Nanobody variants against ATP synthase F0 subunit 6

The target is ATP synthase F0 subunit 6 from Bacillaceae.

Target sequence: MKNTYKYIFLMTIIPWLSVPFIGSKTFKRFLPGSLFMCFYLIVEGMIAQKKKWWWFPIGIKPNIVGEFPLIFGPFLVGSIWILKYTYGKFALYFKTNLLIDAFFTYLMIPCLKKIGYVSLVRLSKFRLSFLFLIKSVVMYLFQYFYEKFRNQRRMESILER

Starting nanobody, numbered sequentially along the chain: QVQLVQSGGGLVQAGGSLRLSCAASVRIEDLLPMGWYRQAPGKQRELVADITNVGFTNYADSGKGRFTISRDNAKNTVYLQMNRLKPEDTAVYYCHALIEGDEPSVAWGQGTQVTVSS

This is the structural model for those sequences.
Amino acid sequence: MKNTYKYIFLMTIIPWLSVPFIGSKTFKRFLPGSLFMCFYLIVEGMIAQKKKWWWFPIGIKPNIVGEFPLIFGPFLVGSIWILKYTYGKFALYFKTNLLIDAFFTYLMIPCLKKIGYVSLVRLSKFRLSFLFLIKSVVMYLFQYFYEKFRNQRRMESILER
Amino acid sequence: QVQLVQSGGGLVQAGGSLRLSCAASVRIEDLLPMGWYRQAPGKQRELVADITNVGFTNYADSGKGRFTISRDNAKNTVYLQMNRLKPEDTAVYYCHALIEGDEPSVAWGQGTQVTVSS
């Protein structure tokens, strides 16, 4: 119980220690897609609380706040790393997300349950993995259109000056 | 300094084909989109096509289905294959590259004339 908050703190902070190795240009490039994914996960979490898909038995109210260490720690930083190595190669991006989502769903969720952080209630592990794959496709599409719009706007601004 | 050197172009009959080339002085993987604008007499410069450093393409409606943009990272060169050319395609074609920095900027090629006769 007392060690649960220590493990949550480490889980949140340790991914951020990797940020200097990403590179500042890469971090700024992929941050918009990763932040959109965080927003998507918050909305999904509101739905999940209403439908009882999962629960965070850590005593924080509202229960959705229990997901924030995952969202703003390993999910945010991890998505930037995935985009760094796989953006532009959709097949590799999809396969990489499939493997990571399976690892999280089938290995990390049991560990996080054992430390008292989270448990699946009404949602199966397979359905959780499927939701993560949908999210990853949505994040890729958001990053693609964000860059397309940004580059078009920059060119128009330069040409009109 | 990023320098863009264009080649190709010239006079061709309607229905013909041309391939434009644009060689960069730096690695094209490091440039955010490269591509072509064109400027016909009495008109403003308009986008023809561009390609991002990861390979995503964008085409203007006027050339969609007829023009193909591609890249060769080994040669630091971007290509515009123009097929089924029309007299309306007559213009000066300028290669460009968007350069990432504190202030975004654009490198332009020297321009090449494409003339399509009927």

All structures here are computed, and the effect of each edit is inferred from those models rather than measured.

The first variant is N53→T/L98→S/E100→T. In the starting design, which is the current lead, binder N53 in CDR2 hydrogen-bonds to target R29. In CDR3, L98 rests against target N151, R154 and M155, and E100 forms a salt bridge with R154. The variant is thought to leave this binder far less able to bind the target. The model finds no reliable placement for it. Removing a hydrophobic side chain and a charge pair together could be costly, but the edits cannot be judged separately.

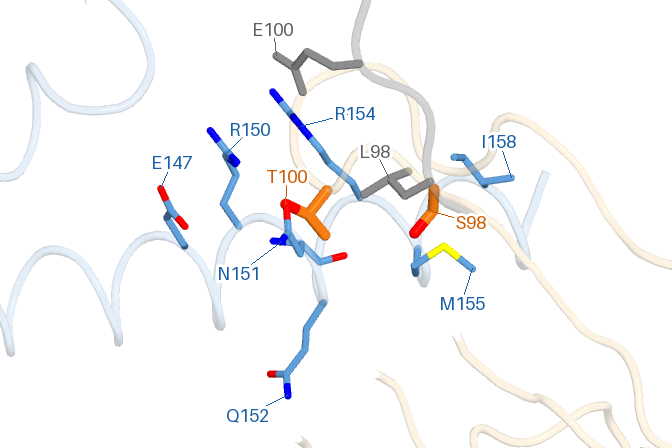
L98→S and E100→T laid onto the earlier pose near target N151, R154 and M155, with old side chains gray, new ones orange and target residues blue. Each close-up shows one of several predicted models, with close polar atoms joined by dashes; the text goes by what most predictions agree on, which may be fewer bonds.

Next is L32→A in CDR1, where the leucine only grazes target R150, N151 and R154. This likely makes the binder neither tighter nor looser than the current lead. The alanine has no steady partner. Elsewhere, binder E100 gains a salt bridge to R150 while N53 loses its hydrogen bond to R29. The leucine appears dispensable, but the lead is unchanged.

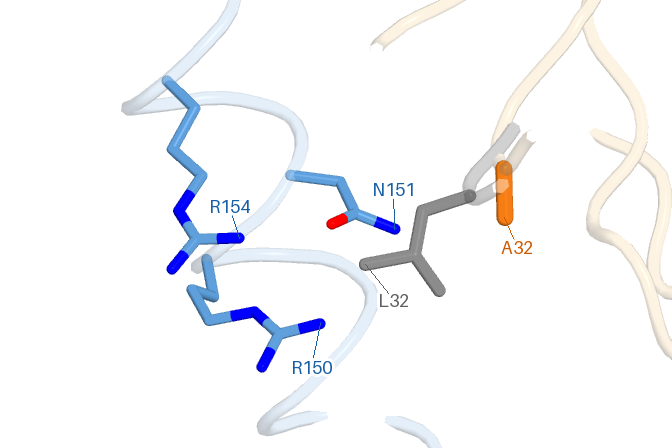
L32→A beside target R150, N151 and R154.

L98→I changes only the branching of the side chain that meets target N151, R154 and M155. Against the current lead, it likely loses on binding by a wide margin. No dependable complex emerges. Isoleucine is just as hydrophobic but branches closer to the backbone, which suggests that shape matters at this position.

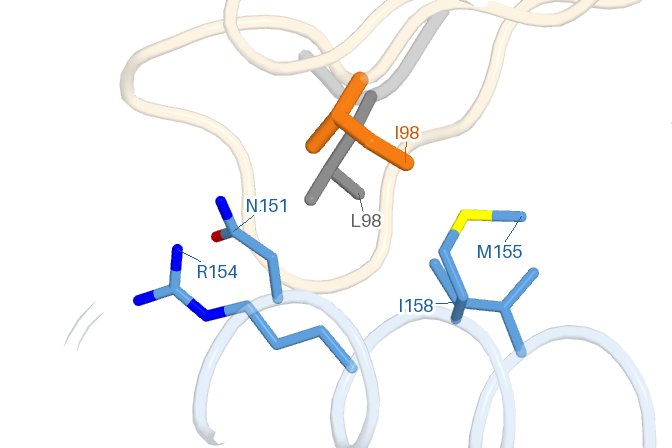
L98→I laid onto the earlier pose, with target N151, R154, M155 and I158.

V106→Y replaces a CDR3 valine that lies against target M155 and I158. Relative to the current lead, the predicted interaction is much weaker. The model cannot settle on a binding mode. A tyrosine ring may be too large for this spot on the target helix, though there is no trustworthy structure in which to check.

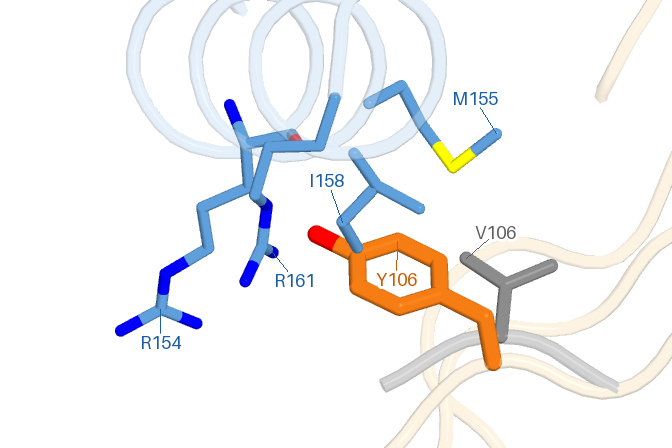
V106→Y laid onto the earlier pose, with target R154, M155, I158 and R161.

N53→R/F56→V/H96→I alters the hydrogen-bond partner of target R29, the CDR2 ring that contacts Y87, G88, Y140 and Y144, and the CDR3 histidine against M155. The variant is thought to be far less able to bind. Its position on the target is uncertain. An arginine facing R29 could be repelled, and valine offers much less surface than phenylalanine, but no single edit can be blamed.

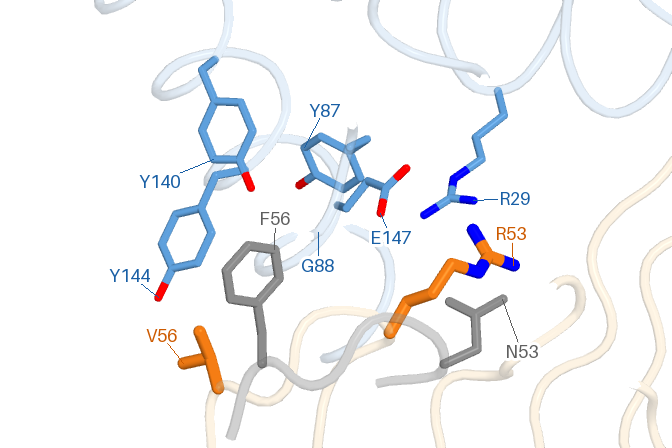
F56→V and N53→R, with target R29, Y87, G88, Y140 and Y144.

V106→A trims the valine that touches target M155 and I158. It likely makes the binder much looser than the current lead. Again the model offers no convincing complex, so contacts cannot explain the result. Perhaps this particular design has little margin for losing even a small amount of hydrophobic surface.

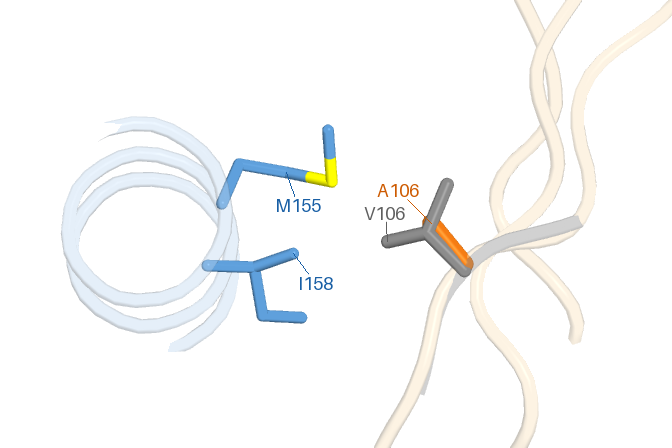
V106→A laid onto the earlier pose, with target M155 and I158.

E100→Y exchanges the glutamate paired with target R154 for a neutral aromatic residue. Against the current lead, it likely loses heavily on binding. The variant has no well-defined placement. Tyrosine cannot form a salt bridge, and the loss of negative charge beside the target's arginines is a plausible cause.

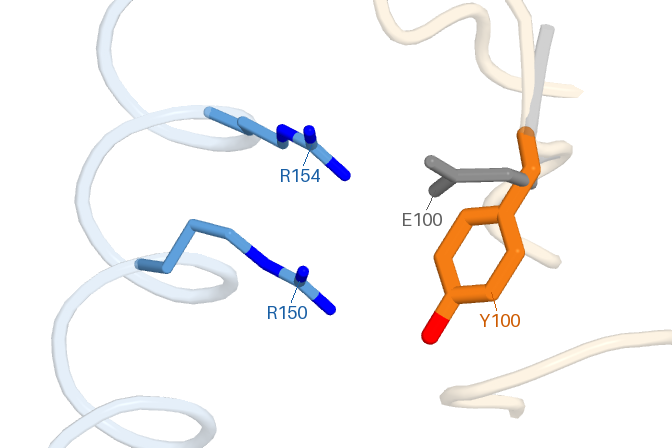
E100→Y laid onto the earlier pose, with target R150 and R154.

N53→D puts a carboxylate in place of the amide that hydrogen-bonds to target R29. Relative to the current lead, the predicted interaction is much stronger. D53 forms a salt bridge with R29, and binder E100 adds one with R150. Aspartate is nearly the same size and shape as asparagine, so it probably supplies a complementary charge without disturbing the fit. This variant becomes the current lead.

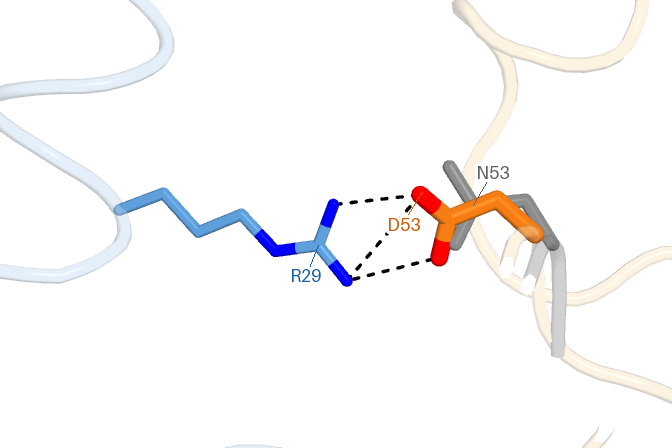
N53→D beside target R29.

V106→A is now made on the D53 background, where the valine still meets target M155 and I158. The variant is thought to be about as able to bind as the current lead. Alanine keeps contact with both residues. The same edit was very costly before, so the added salt bridges may hold the complex well enough for a smaller side chain to suffice. The lead keeps its valine.

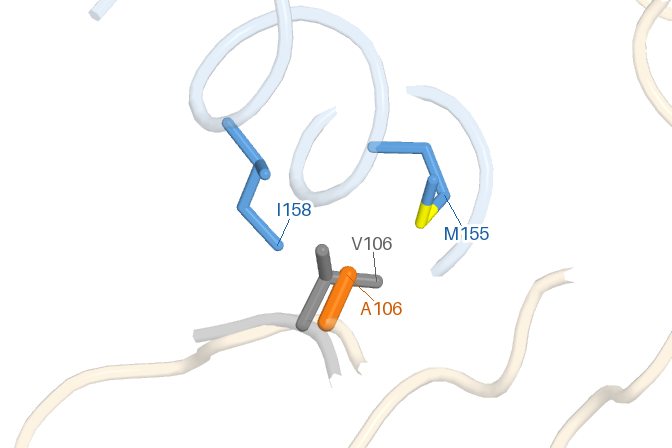
V106→A beside target M155 and I158.

F56→V/L98→I/V106→L reshapes several hydrophobic contacts. F56 covers target Y87, G88, Y140 and Y144, L98 meets N151, R154 and M155, and V106 meets M155 and I158. Together the edits likely make the binder much looser than the current lead. V56 reaches only Y144 and I98 only M155, while L106 keeps the valine's partners. Binder W108 loses M155, and E103 gains a salt bridge to target R161. That new pair apparently cannot offset the thinner packing, although the share of each edit is unknown.

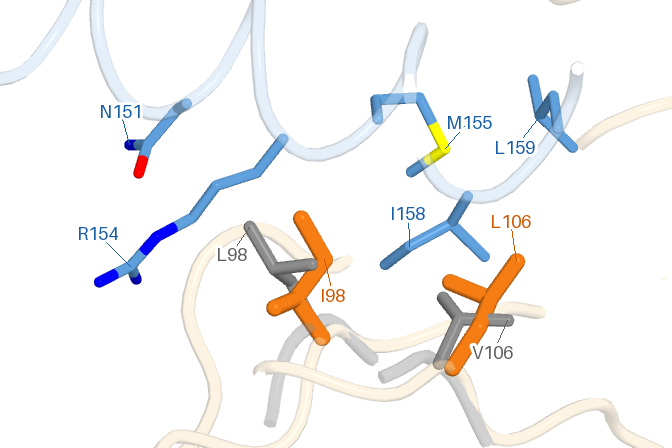
L98→I and V106→L, with target N151, R154, M155, I158 and L159.

V54→F enlarges a CDR2 residue that sits against the target loop at Y87 and G88. Against the current lead, it likely loses on binding. The ring retains both contacts and extends to R29 and F30, so the contacts alone do not explain the decline. It may crowd the area where binder D53 pairs with R29.

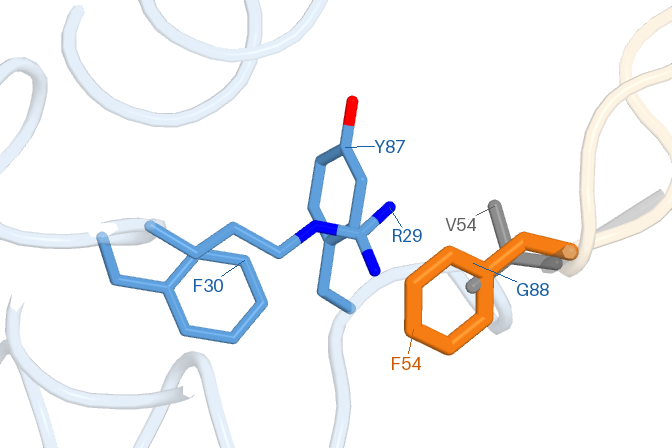
V54→F among target R29, F30, Y87 and G88.

S105→I changes a CDR3 serine that only brushes target I158. Relative to the current lead, the predicted interaction is neither stronger nor weaker. Isoleucine makes the same marginal contact. The position probably lies too far toward the rim for extra hydrophobic surface to be buried, and the edit is not kept.

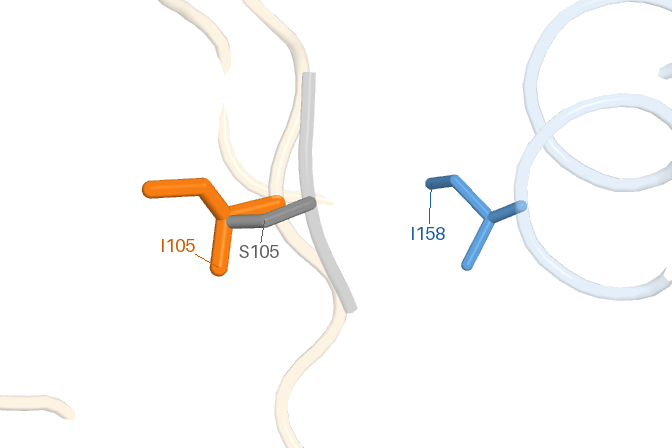
S105→I near target I158.

D53→Y replaces the aspartate salt-bridged to target R29. The variant is thought to leave the binder far less able to bind. The model cannot place it with any assurance. Tyrosine both removes the charge and adds bulk, and the result fits the idea that R29 is best met by a small acidic side chain.

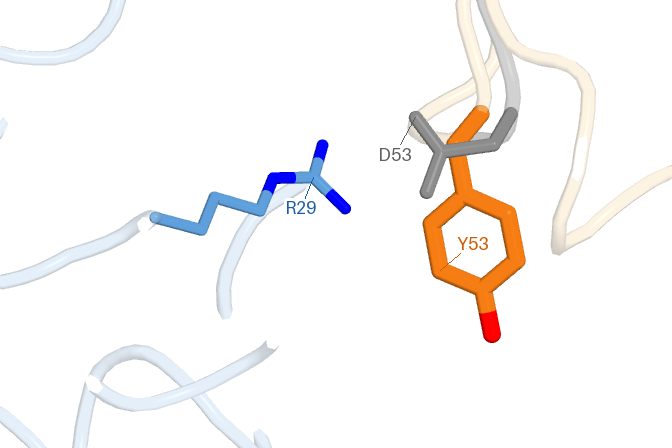
D53→Y laid onto the earlier pose, with target R29.

L32→A/P33→Q/V106→A combines edits in CDR1 and CDR3. In the current lead, L32 skims target R150 and R154, P33 rests against N151, and V106 contacts M155 and I158. The combination likely makes the binder tighter. A32 lightly touches N151, Q33 lightly touches N151 and M155, and A106 retains I158. The backbone of binder P104 gains a hydrogen bond to target R161. Smaller side chains and the removal of a rigid proline may let the loops settle differently. P33→Q is never tested alone, however, so the gain belongs to the set. This variant becomes the current lead, with D53 retained.

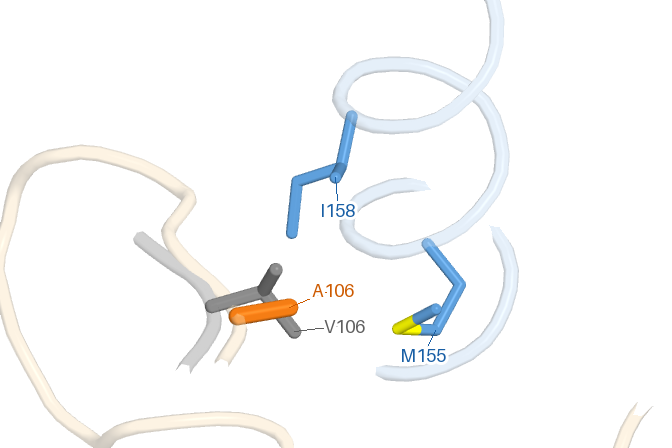
V106→A beside target M155 and I158.

D53→Y/V54→F/N58→F makes CDR2 much more aromatic. D53 pairs with target R29, V54 lies against Y87 and G88, and N58 grazes K148 and Q152. Against the current lead, the variant likely loses on binding by a wide margin. The binder shifts on the target. Y53 contacts R29, F30 and Y87, and F58 contacts K148. F54 meets F30, L83 and Q143, with backbone hydrogen bonds to G88 and E147, and the backbone of binder A32 bonds to N151. The salt bridge at 53 is gone, though, and binder F56 leaves Y87 and G88. The new contacts seem a poor exchange for those lost.

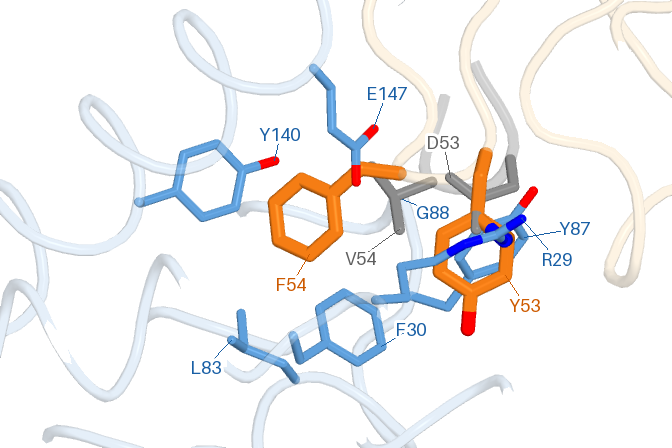
V54→F and D53→Y with the old binder laid onto the new pose, among target R29, F30, L83, Y87, G88, Y140 and E147.

In A32→G/E100→Y/A106→S, the outgoing A32 brushes target N151, E100 bridges R150 and R154, and A106 lies against I158. Relative to the current lead, the predicted interaction is weaker. G32 has no consistent contact, Y100 only skims K25, R150, N151 and R154, and S106 hardly reaches I158. Binder Q33 now presses against N151 and hydrogen-bonds to it, but P104 loses its bond to R161. The missing salt bridges probably contribute, as E100→Y alone was also unfavorable, though the other edits may matter too.

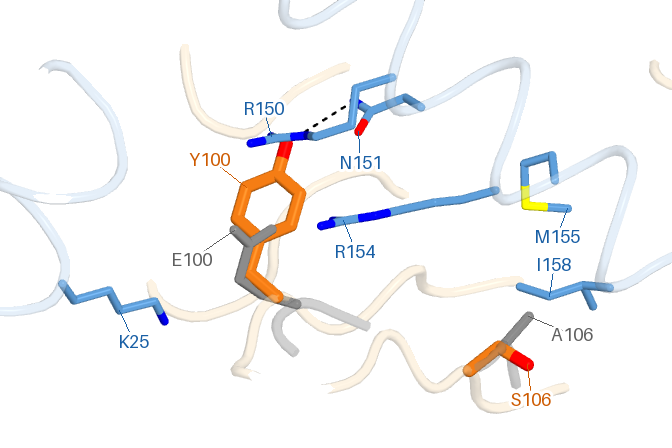
E100→Y and A106→S, with target K25, R150, N151, R154, M155 and I158.

L98→W puts a large ring system where leucine fits against target N151, R154 and M155. The variant is thought to be far less able to bind than the current lead. The binder moves, W98 contacts R154 and I158 without reaching N151 or M155, and the bond from binder P104 to R161 disappears. Tryptophan appears too bulky here. Along with the isoleucine result, this points to a site that suits the size and branching of leucine.

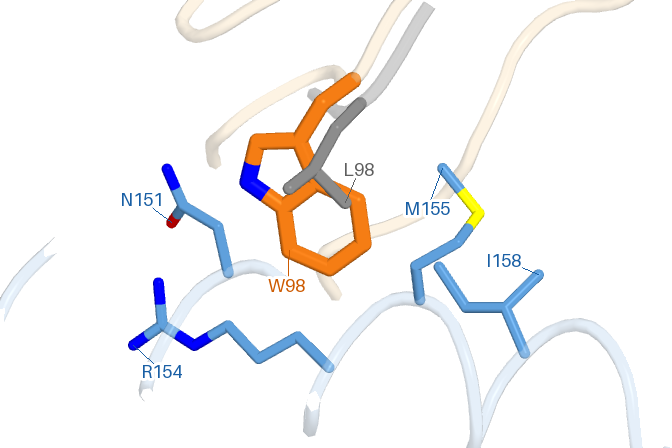
L98→W among target N151, R154, M155 and I158.

G101→M adds a side chain to a CDR3 glycine that has only a faint contact with target R154. It likely makes the binder much looser than the current lead. The model places the nanobody in a different way, with M101 against target S124. Glycine may permit a backbone shape that positions neighboring E100, or there may be no room for methionine in the original arrangement.

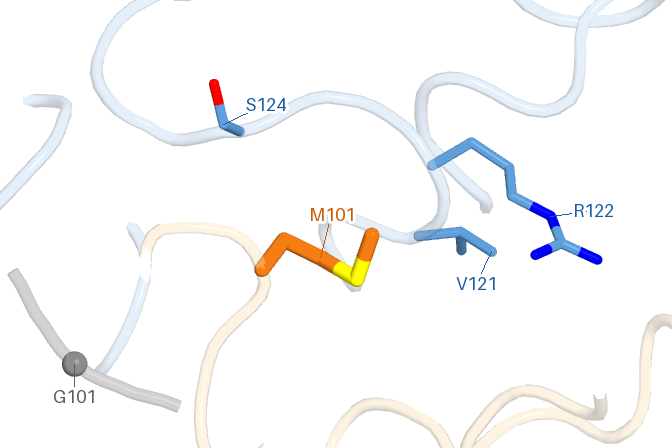
G101→M with the old binder laid onto the new pose, near target V121, R122 and S124.

The best design overall carries L32→A/P33→Q/N53→D/V106→A. It is predicted to bind far better than the starting nanobody, and the model is confident in its interface.

Final sequence: QVQLVQSGGGLVQAGGSLRLSCAASVRIEDLAQMGWYRQAPGKQRELVADITDVGFTNYADSGKGRFTISRDNAKNTVYLQMNRLKPEDTAVYYCHALIEGDEPSAAWGQGTQVTVSS

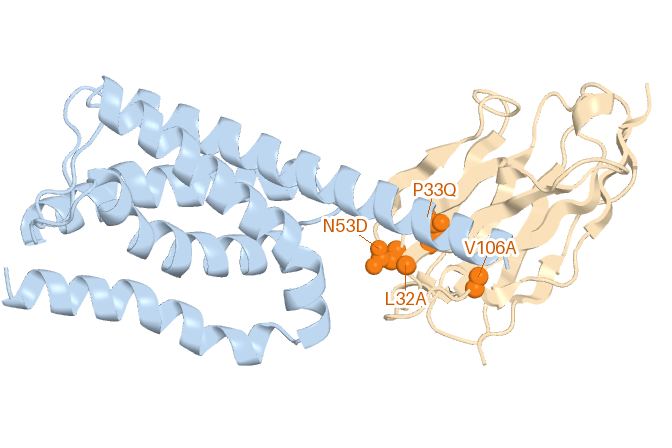
The final complex, with the target pale blue, the binder pale orange and side chains that differ from the start as orange spheres.

The predictions favor a binder that meets this target's arginines with acidic side chains. Aspartate at binder position 53, facing target R29, gives the clearest gain from a single edit, and glutamate at 100 pairs with R150 and R154. Between and around these charges, the models favor closely fitted packing. In CDR2, V54 and the aromatic F56 cover target Y87 and G88, with F56 extending to Y140 and Y144. Along the target's C-terminal helix, L98 fits against N151, R154 and M155, H96 meets M155, and framework residues Y37 and W108, which are never varied, cover M155 and L159. P104 lies against R154 and I158 and bonds to R161 through its backbone. A small nonpolar residue suits 106, with alanine tolerated once D53 is present. A32 and Q33 are favored as a set with A106, while isoleucine at 105 offers no advantage over serine.

The predictions argue against removing the charge at 53 or 100, replacing L98 even with isoleucine, or exchanging G101 for a long side chain. They also disfavor large aromatics at 53, 54, 98 and 106, even where a ring reaches additional target residues. Shrinking F56 looks unfavorable as well, although that edit appears only alongside others.